Designing a nanobody against a Nitrospira DUF3574 protein

How does a protein grip a surface that water already suits so well? The site on this target, a DUF3574 domain-containing protein from Nitrospira sp., is made of loops and neighboring helices that display acidic side chains, polar groups and exposed backbone. A binder has to make up for the water it displaces from them.

The target sequence is: MLGPYPSMRHARLAFTLLMLLICIGCTSTPPTCLPGTHPIVLDSLYFGTTTPDGVVTEQEWQAFLTDTVGAEFPEGLTSWTGHGRWRNSGGSVAAETSYLLQLAHDGEEARERGLQRLIQTYKTRFHQKAVMRIRSQACRSF

The starting binder, a nanobody (VHH), is: DVQLQESGGGLVQAGGSLRLSCAASGSLLSLNVVGWWRQAPGKEREFVARIRRGGFIYLADSVKGRFTISIDSAENTLALQMNRLKPEDTAVYYCFAYNGTDYWGQGTQVTVSS

All structures and outcomes here are computed predictions, and no binding was measured. Residues are numbered sequentially along each chain, not by an antibody scheme. Every edit is made to the binder, and each design is compared with its parent, the best design so far.

What happens on changing Arg52 to Ile? This CDR2 arginine forms salt bridges with the target's Asp53 and Glu60, hydrogen bonds to its Thr51 and Val55 backbone, and rests against its Glu60 and Phe126. Predicted binding is reduced. The binder has no reliable placement, probably because a short hydrocarbon supplies neither the charge nor the hydrogen bonds.

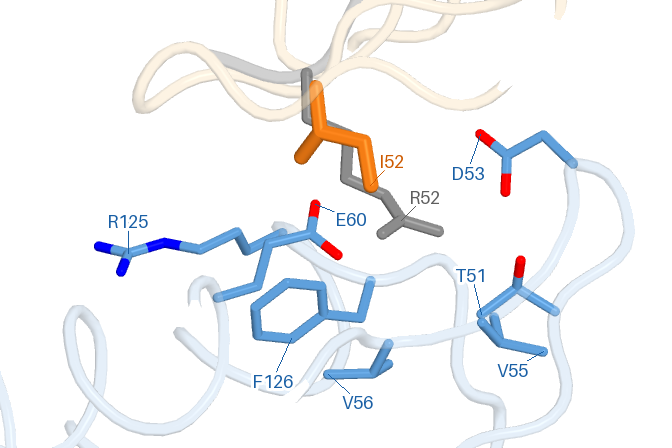
Arg52 to Ile is overlaid on the parent's pose near target Thr51, Asp53, Glu60 and Phe126, with the old side chain gray, the new one orange and target residues blue. The close-ups each come from a single predicted structure, whose polar contacts are dashed; only those that persist from model to model count as bonds in the text.

How about Tyr58 to Gln, where a CDR2 ring lies against the target's Gly54 and Val55? Computed binding goes down, and the arrangement of the complex becomes uncertain. Glycine leaves a loop's backbone exposed, and a flat tyrosine may cover it better than a flexible amide does.

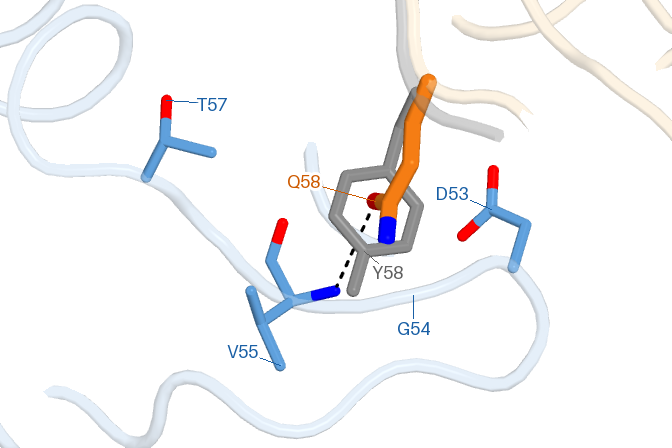
Tyr58 to Gln is shown beside target Gly54 and Val55.

What follows from combining Asn32 to Gly, Phe56 to Arg and Tyr98 to Asp? Asn32 in CDR1 touches target Thr124 and hydrogen bonds to its backbone, Phe56 in CDR2 covers the target helix at Gln59, Glu60 and Ala63, and Tyr98 in CDR3 meets target His127. The design comes out far behind in the prediction, with no dependable contacts to inspect. Losing the aromatic surfaces is a plausible cause, though the edits cannot be separated.

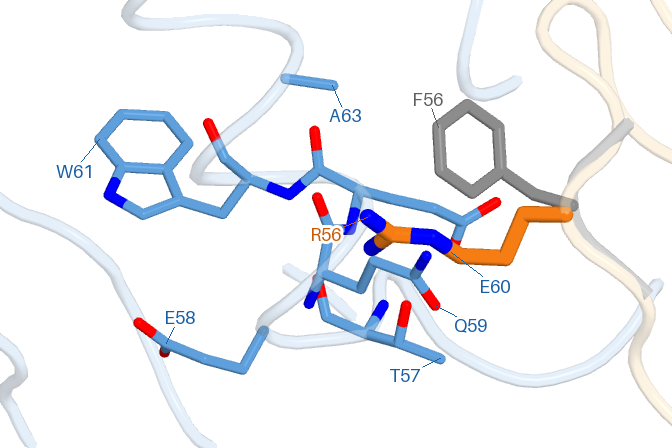
Phe56 to Arg is laid onto the parent's pose near target Gln59, Glu60 and Ala63.

How does Tyr58 to Leu fare at the ring's contact with target Gly54 and Val55? It is computed to be unfavorable, and the binder's position is left unresolved. Hydrophobic character alone seems insufficient here, so tyrosine's shape or hydroxyl may matter.

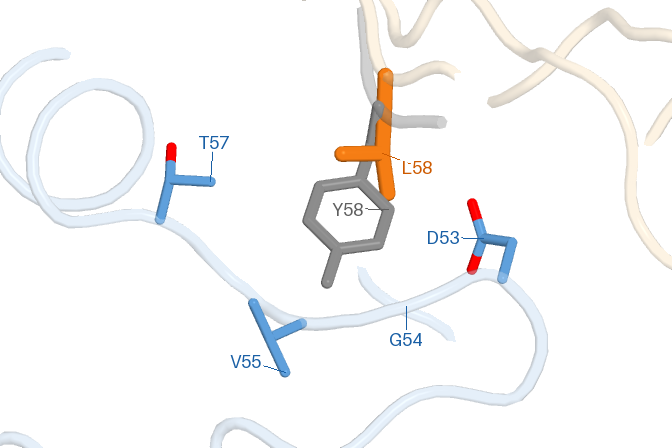
Tyr58 to Leu appears with target Asp53, Gly54, Val55 and Thr57.

What if Asn32 to Glu, Arg52 to Trp and Phe56 to Gln come together? On the target, the old residues meet Thr124, the acidic pair Asp53 and Glu60, and the helix around Ala63, respectively. Predicted binding is greatly reduced. No convincing complex emerges, perhaps partly because the design removes a positive charge and adds a negative one near an acidic site.

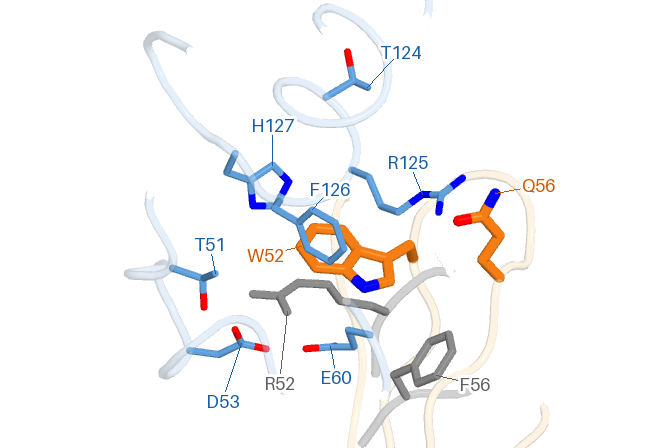
Arg52 to Trp and Phe56 to Gln are drawn with target Asp53, Glu60 and Phe126.

And Asn32 to Ser with Tyr58 to Asp and Tyr98 to Arg? The asparagine contacts target Thr124, Tyr58 lies on target Gly54 and Val55, and Tyr98 touches target His127. Computed binding drops steeply. The new contacts cannot be established, but charged groups are costly to take out of water and may be poor substitutes for the rings.

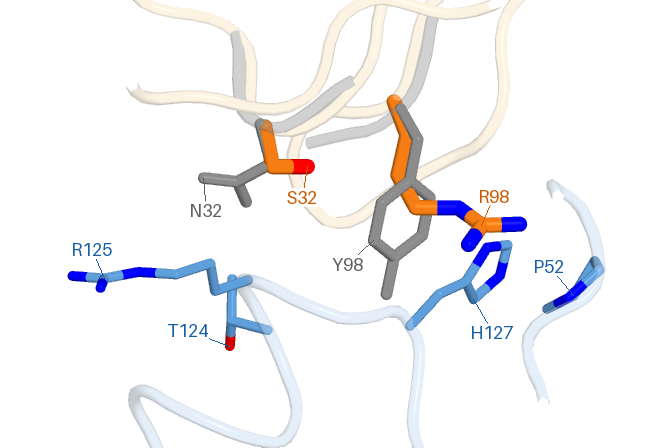
Tyr98 to Arg and Asn32 to Ser are overlaid on the parent's pose near target Thr124, Arg125 and His127.

What does Val33 to Ala do, given that this CDR1 valine presses against target Asp53? Predicted binding is improved, and this design becomes the parent. Alanine only grazes the aspartate, while the binder's Arg50 gains a salt bridge to it. Trimming a branched hydrocarbon next to a carboxylate may give that charge more room to find polar partners.

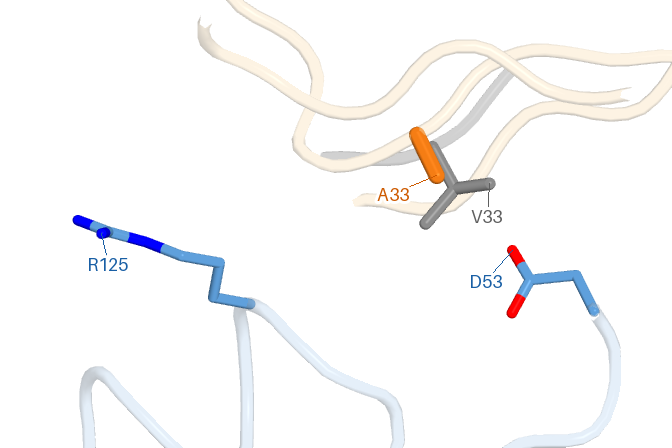
Val33 to Ala is shown with target Asp53 and Arg125.

What comes of Leu31 to Phe, Asn32 to Leu and Arg53 to Gly? In the parent, Asn32 rests on target Thr124 without its earlier hydrogen bond, and the binder's Leu31 and Arg53 have no lasting target contact. The combination is expected to enhance affinity, and all three edits are carried forward. Leu32 still lies on Thr124, while Phe31 and Gly53 make no consistent contact. Elsewhere, the binder's Trp37 now meets target Asp53, and its Tyr98 hydrogen bonds to the Thr124 backbone. The loops may settle more snugly, but no single edit can take the credit.

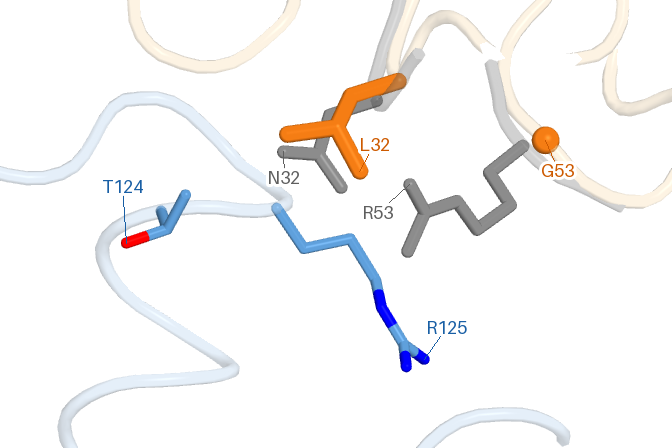
Asn32 to Leu and Arg53 to Gly appear with target Thr124 and Arg125.

What about Phe96 to Leu, at a CDR3 position with no persistent target contact? Computed binding goes up, so the edit joins the parent. Leucine makes no persistent contact either, and the interface contacts do not explain the gain.

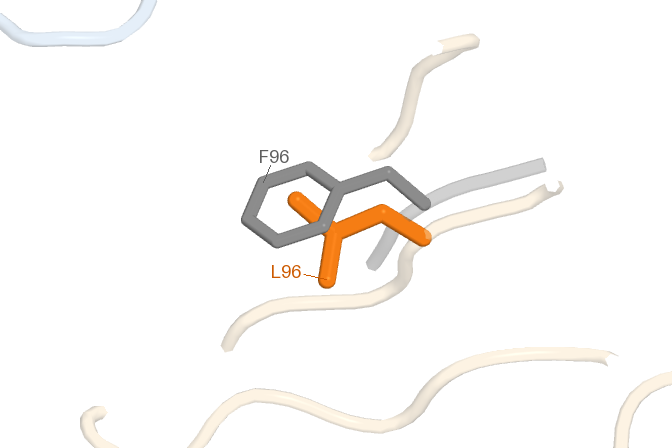
Phe96 to Leu is shown with no target residue close enough to draw.

How does this parent respond to Arg52 to Ser? The arginine still bridges the target's Asp53 and Glu60 and contacts its Thr51, Val55 and Phe126. Predicted binding falls sharply, and the model finds no trustworthy docking. As with isoleucine, the likely problem is lost reach and charge, which a small hydroxyl group cannot replace.

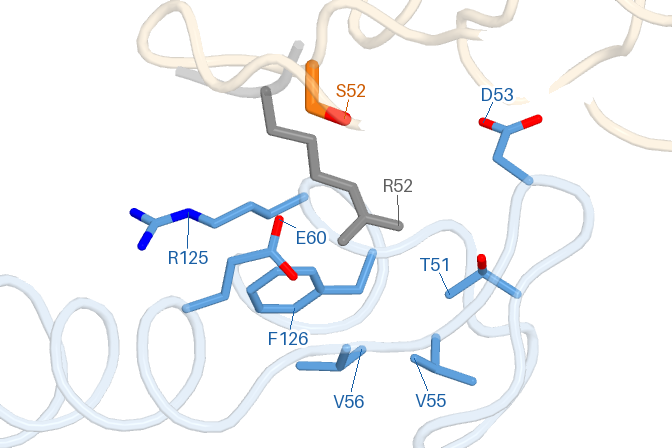
Arg52 to Ser is drawn among target Thr51, Asp53, Val55, Glu60 and Phe126.

What results from Leu32 to Asn, Ala33 to Val and Gly53 to Arg, each a return to the starting residue? Leu32 sits on target Thr124, Ala33 brushes target Asp53, and the binder's Gly53 has no regular target partner. The set is computed to be strongly unfavorable. Asn32 hardly reaches Thr124, Val33 presses on Asp53 again, and the binder's Tyr98 loses its backbone hydrogen bond, although its Tyr58 gains contact with target Thr57. The retained Phe31 and Leu96 apparently cannot sustain the advantage by themselves.

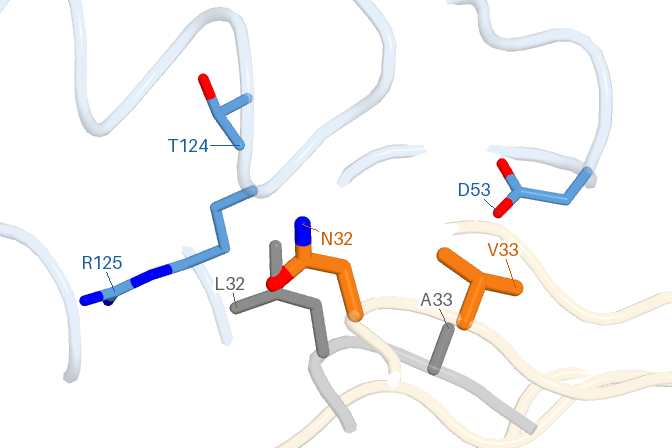
Leu32 to Asn and Ala33 to Val are shown near target Asp53, Thr124 and Arg125.

Where do Phe56 to Pro, Tyr58 to Asp and Tyr98 to Thr lead? In that order, the rings cover the target's helix around Glu60, its Gly54 and Val55, and its Thr124 and His127. The design lands far behind the parent in the prediction, without a credible bound arrangement. Much packing surface is presumably lost, and proline could also distort CDR2.

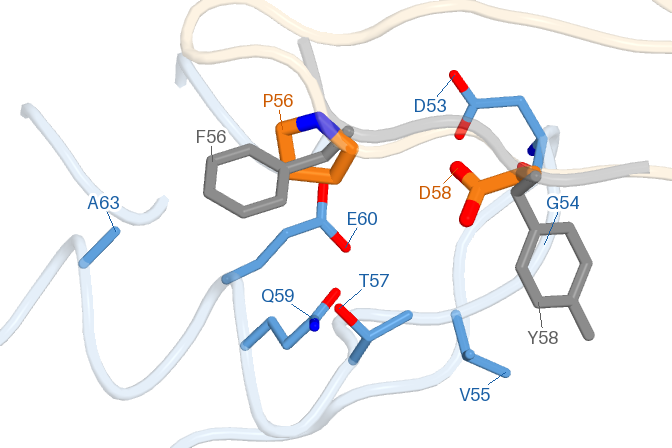
Phe56 to Pro and Tyr58 to Asp are laid onto the parent's pose near target Gly54, Val55, Gln59, Glu60 and Ala63.

How do Tyr58 to His, Tyr98 to Thr and Gly100 to Gln work out together? Tyr58 lies on target Gly54 and Val55, Tyr98 engages target Thr124 and His127, and Gly100 in CDR3 just skims that threonine. A large loss of affinity is expected. The geometry is too uncertain to interpret, and with the accompanying edits it remains unclear whether histidine's ring could stand in for tyrosine's.

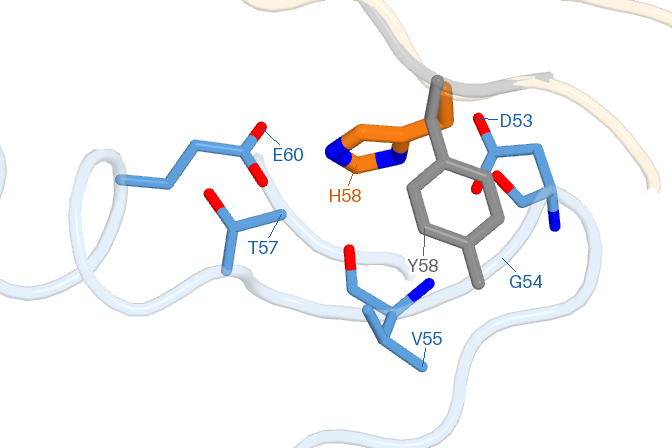
Tyr58 to His is overlaid on the parent's pose beside target Gly54, Val55 and Thr57.

What is the effect of Leu32 to Gln, Arg52 to Tyr and Tyr98 to Gln? Leu32 and Tyr98 both contact target Thr124, while Arg52 pairs with target Asp53 and Glu60. Computed binding goes far down, and no clear binding mode remains. All the new side chains can hydrogen bond, but none can form the arginine's salt bridges, which probably contributes.

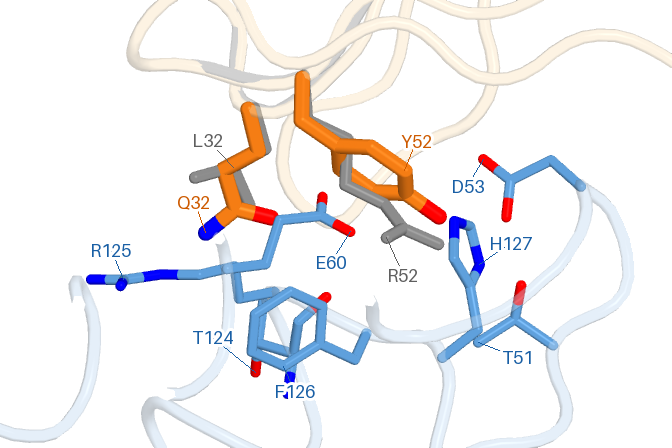
Arg52 to Tyr and Leu32 to Gln are placed on the parent's pose near target Asp53, Glu60 and Thr124.

What does Gly100 to Ala do, adding a methyl group where the binder lightly brushes target Thr124? Predicted binding is greatly reduced, and the binder can no longer be placed with confidence. So faint a contact does not explain so large an effect. Glycine may permit a backbone turn that alanine resists, or there may be no room for the methyl.

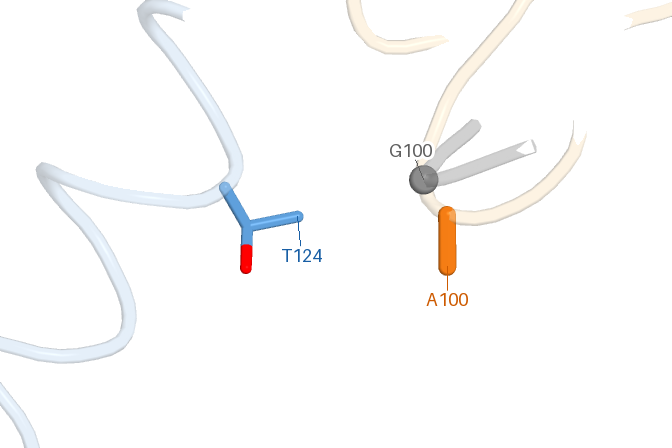
Gly100 to Ala is laid onto the parent's pose next to target Thr124.

How does Tyr98 to Trp compare? The tyrosine lies against target Thr124 and His127 and hydrogen bonds to the threonine's backbone. The edit is expected to reduce affinity. Tryptophan touches and hydrogen bonds to His127 but gives up Thr124. Meanwhile, the binder's Arg50 makes a salt bridge to target Asp53 that this parent lacks, and its Tyr58 reaches target Thr57. These additions apparently do not repay the lost hold on Thr124.

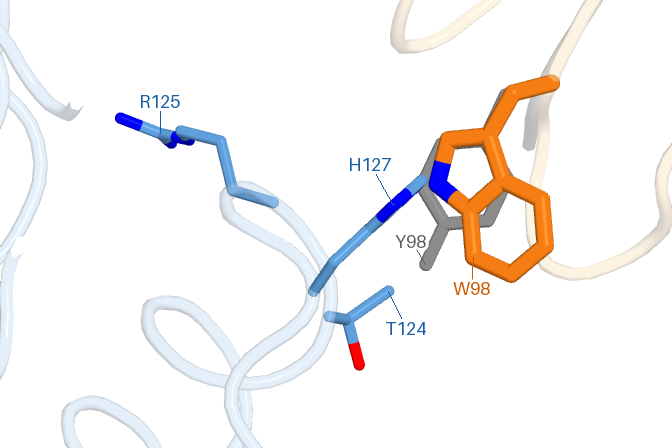
Tyr98 to Trp is shown with target Thr124, Arg125 and His127.

What happens with Arg52 to Asn, Tyr58 to Phe and Tyr98 to Ser? The old residues contact the target's acidic pair, its Gly54 and Val55, and its Thr124 and His127, respectively. The prediction puts this design far behind and offers no reliable complex. Phenylalanine lacks only tyrosine's hydroxyl, but its effect cannot be separated from the loss of the arginine and the CDR3 ring.

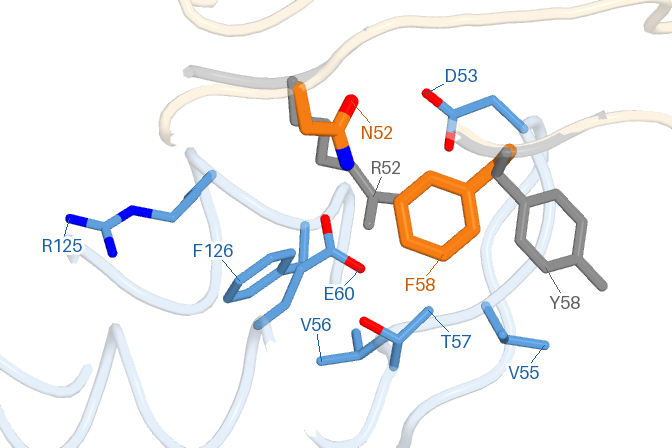
Arg52 to Asn and Tyr58 to Phe are overlaid on the parent's pose near target Asp53, Val55, Glu60 and Phe126.

The best design overall carries Leu31 to Phe, Asn32 to Leu, Val33 to Ala, Arg53 to Gly and Phe96 to Leu. Its predicted binding is greatly improved over the start, and its interface is modelled with confidence.

Its sequence is: DVQLQESGGGLVQAGGSLRLSCAASGSLLSFLAVGWWRQAPGKEREFVARIRGGGFIYLADSVKGRFTISIDSAENTLALQMNRLKPEDTAVYYCLAYNGTDYWGQGTQVTVSS

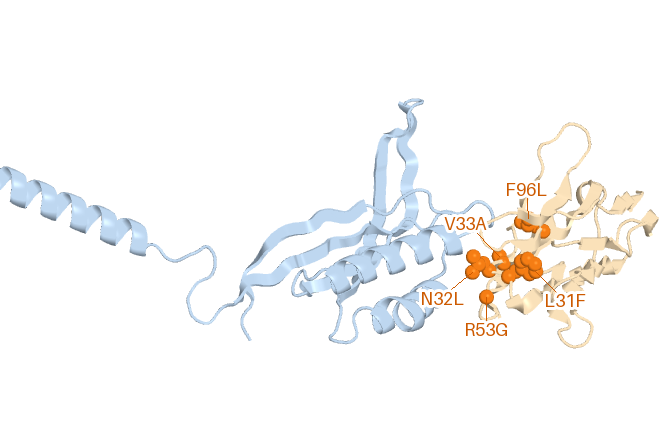
The whole final complex is shown with the target pale blue, the binder pale orange and the side chains that differ from the start as orange spheres.

So what does this target want from a binder? The predictions favor long, positively charged hydrogen bond donors at binder positions 50 and 52, facing the target's Asp53, Glu60 and loop backbone. Around these arginines they favor aromatic surfaces: Phe56 on the target helix, Tyr58 over target Gly54 and Val55, and Tyr98 spanning target Thr124 and His127, with the framework's Trp37 and Phe47 against the target loop. Single edits support Arg52, Tyr58 and Tyr98 directly. Phe56 changes only in combinations, and the case for Arg50, Trp37 and Phe47 rests on modelled contacts alone.

Beside this core, the predictions favor small binder residues, alanine at 33 and glycine at 100, along with leucine at 96 and the group of Phe31, Leu32 and Gly53. They disfavor replacing Arg52 with a neutral residue, trading the contact rings for small or charged side chains, enlarging Tyr98 to tryptophan, and adding even a methyl at position 100. The computed gains come from keeping the charged and aromatic core intact and adjusting the residues around it.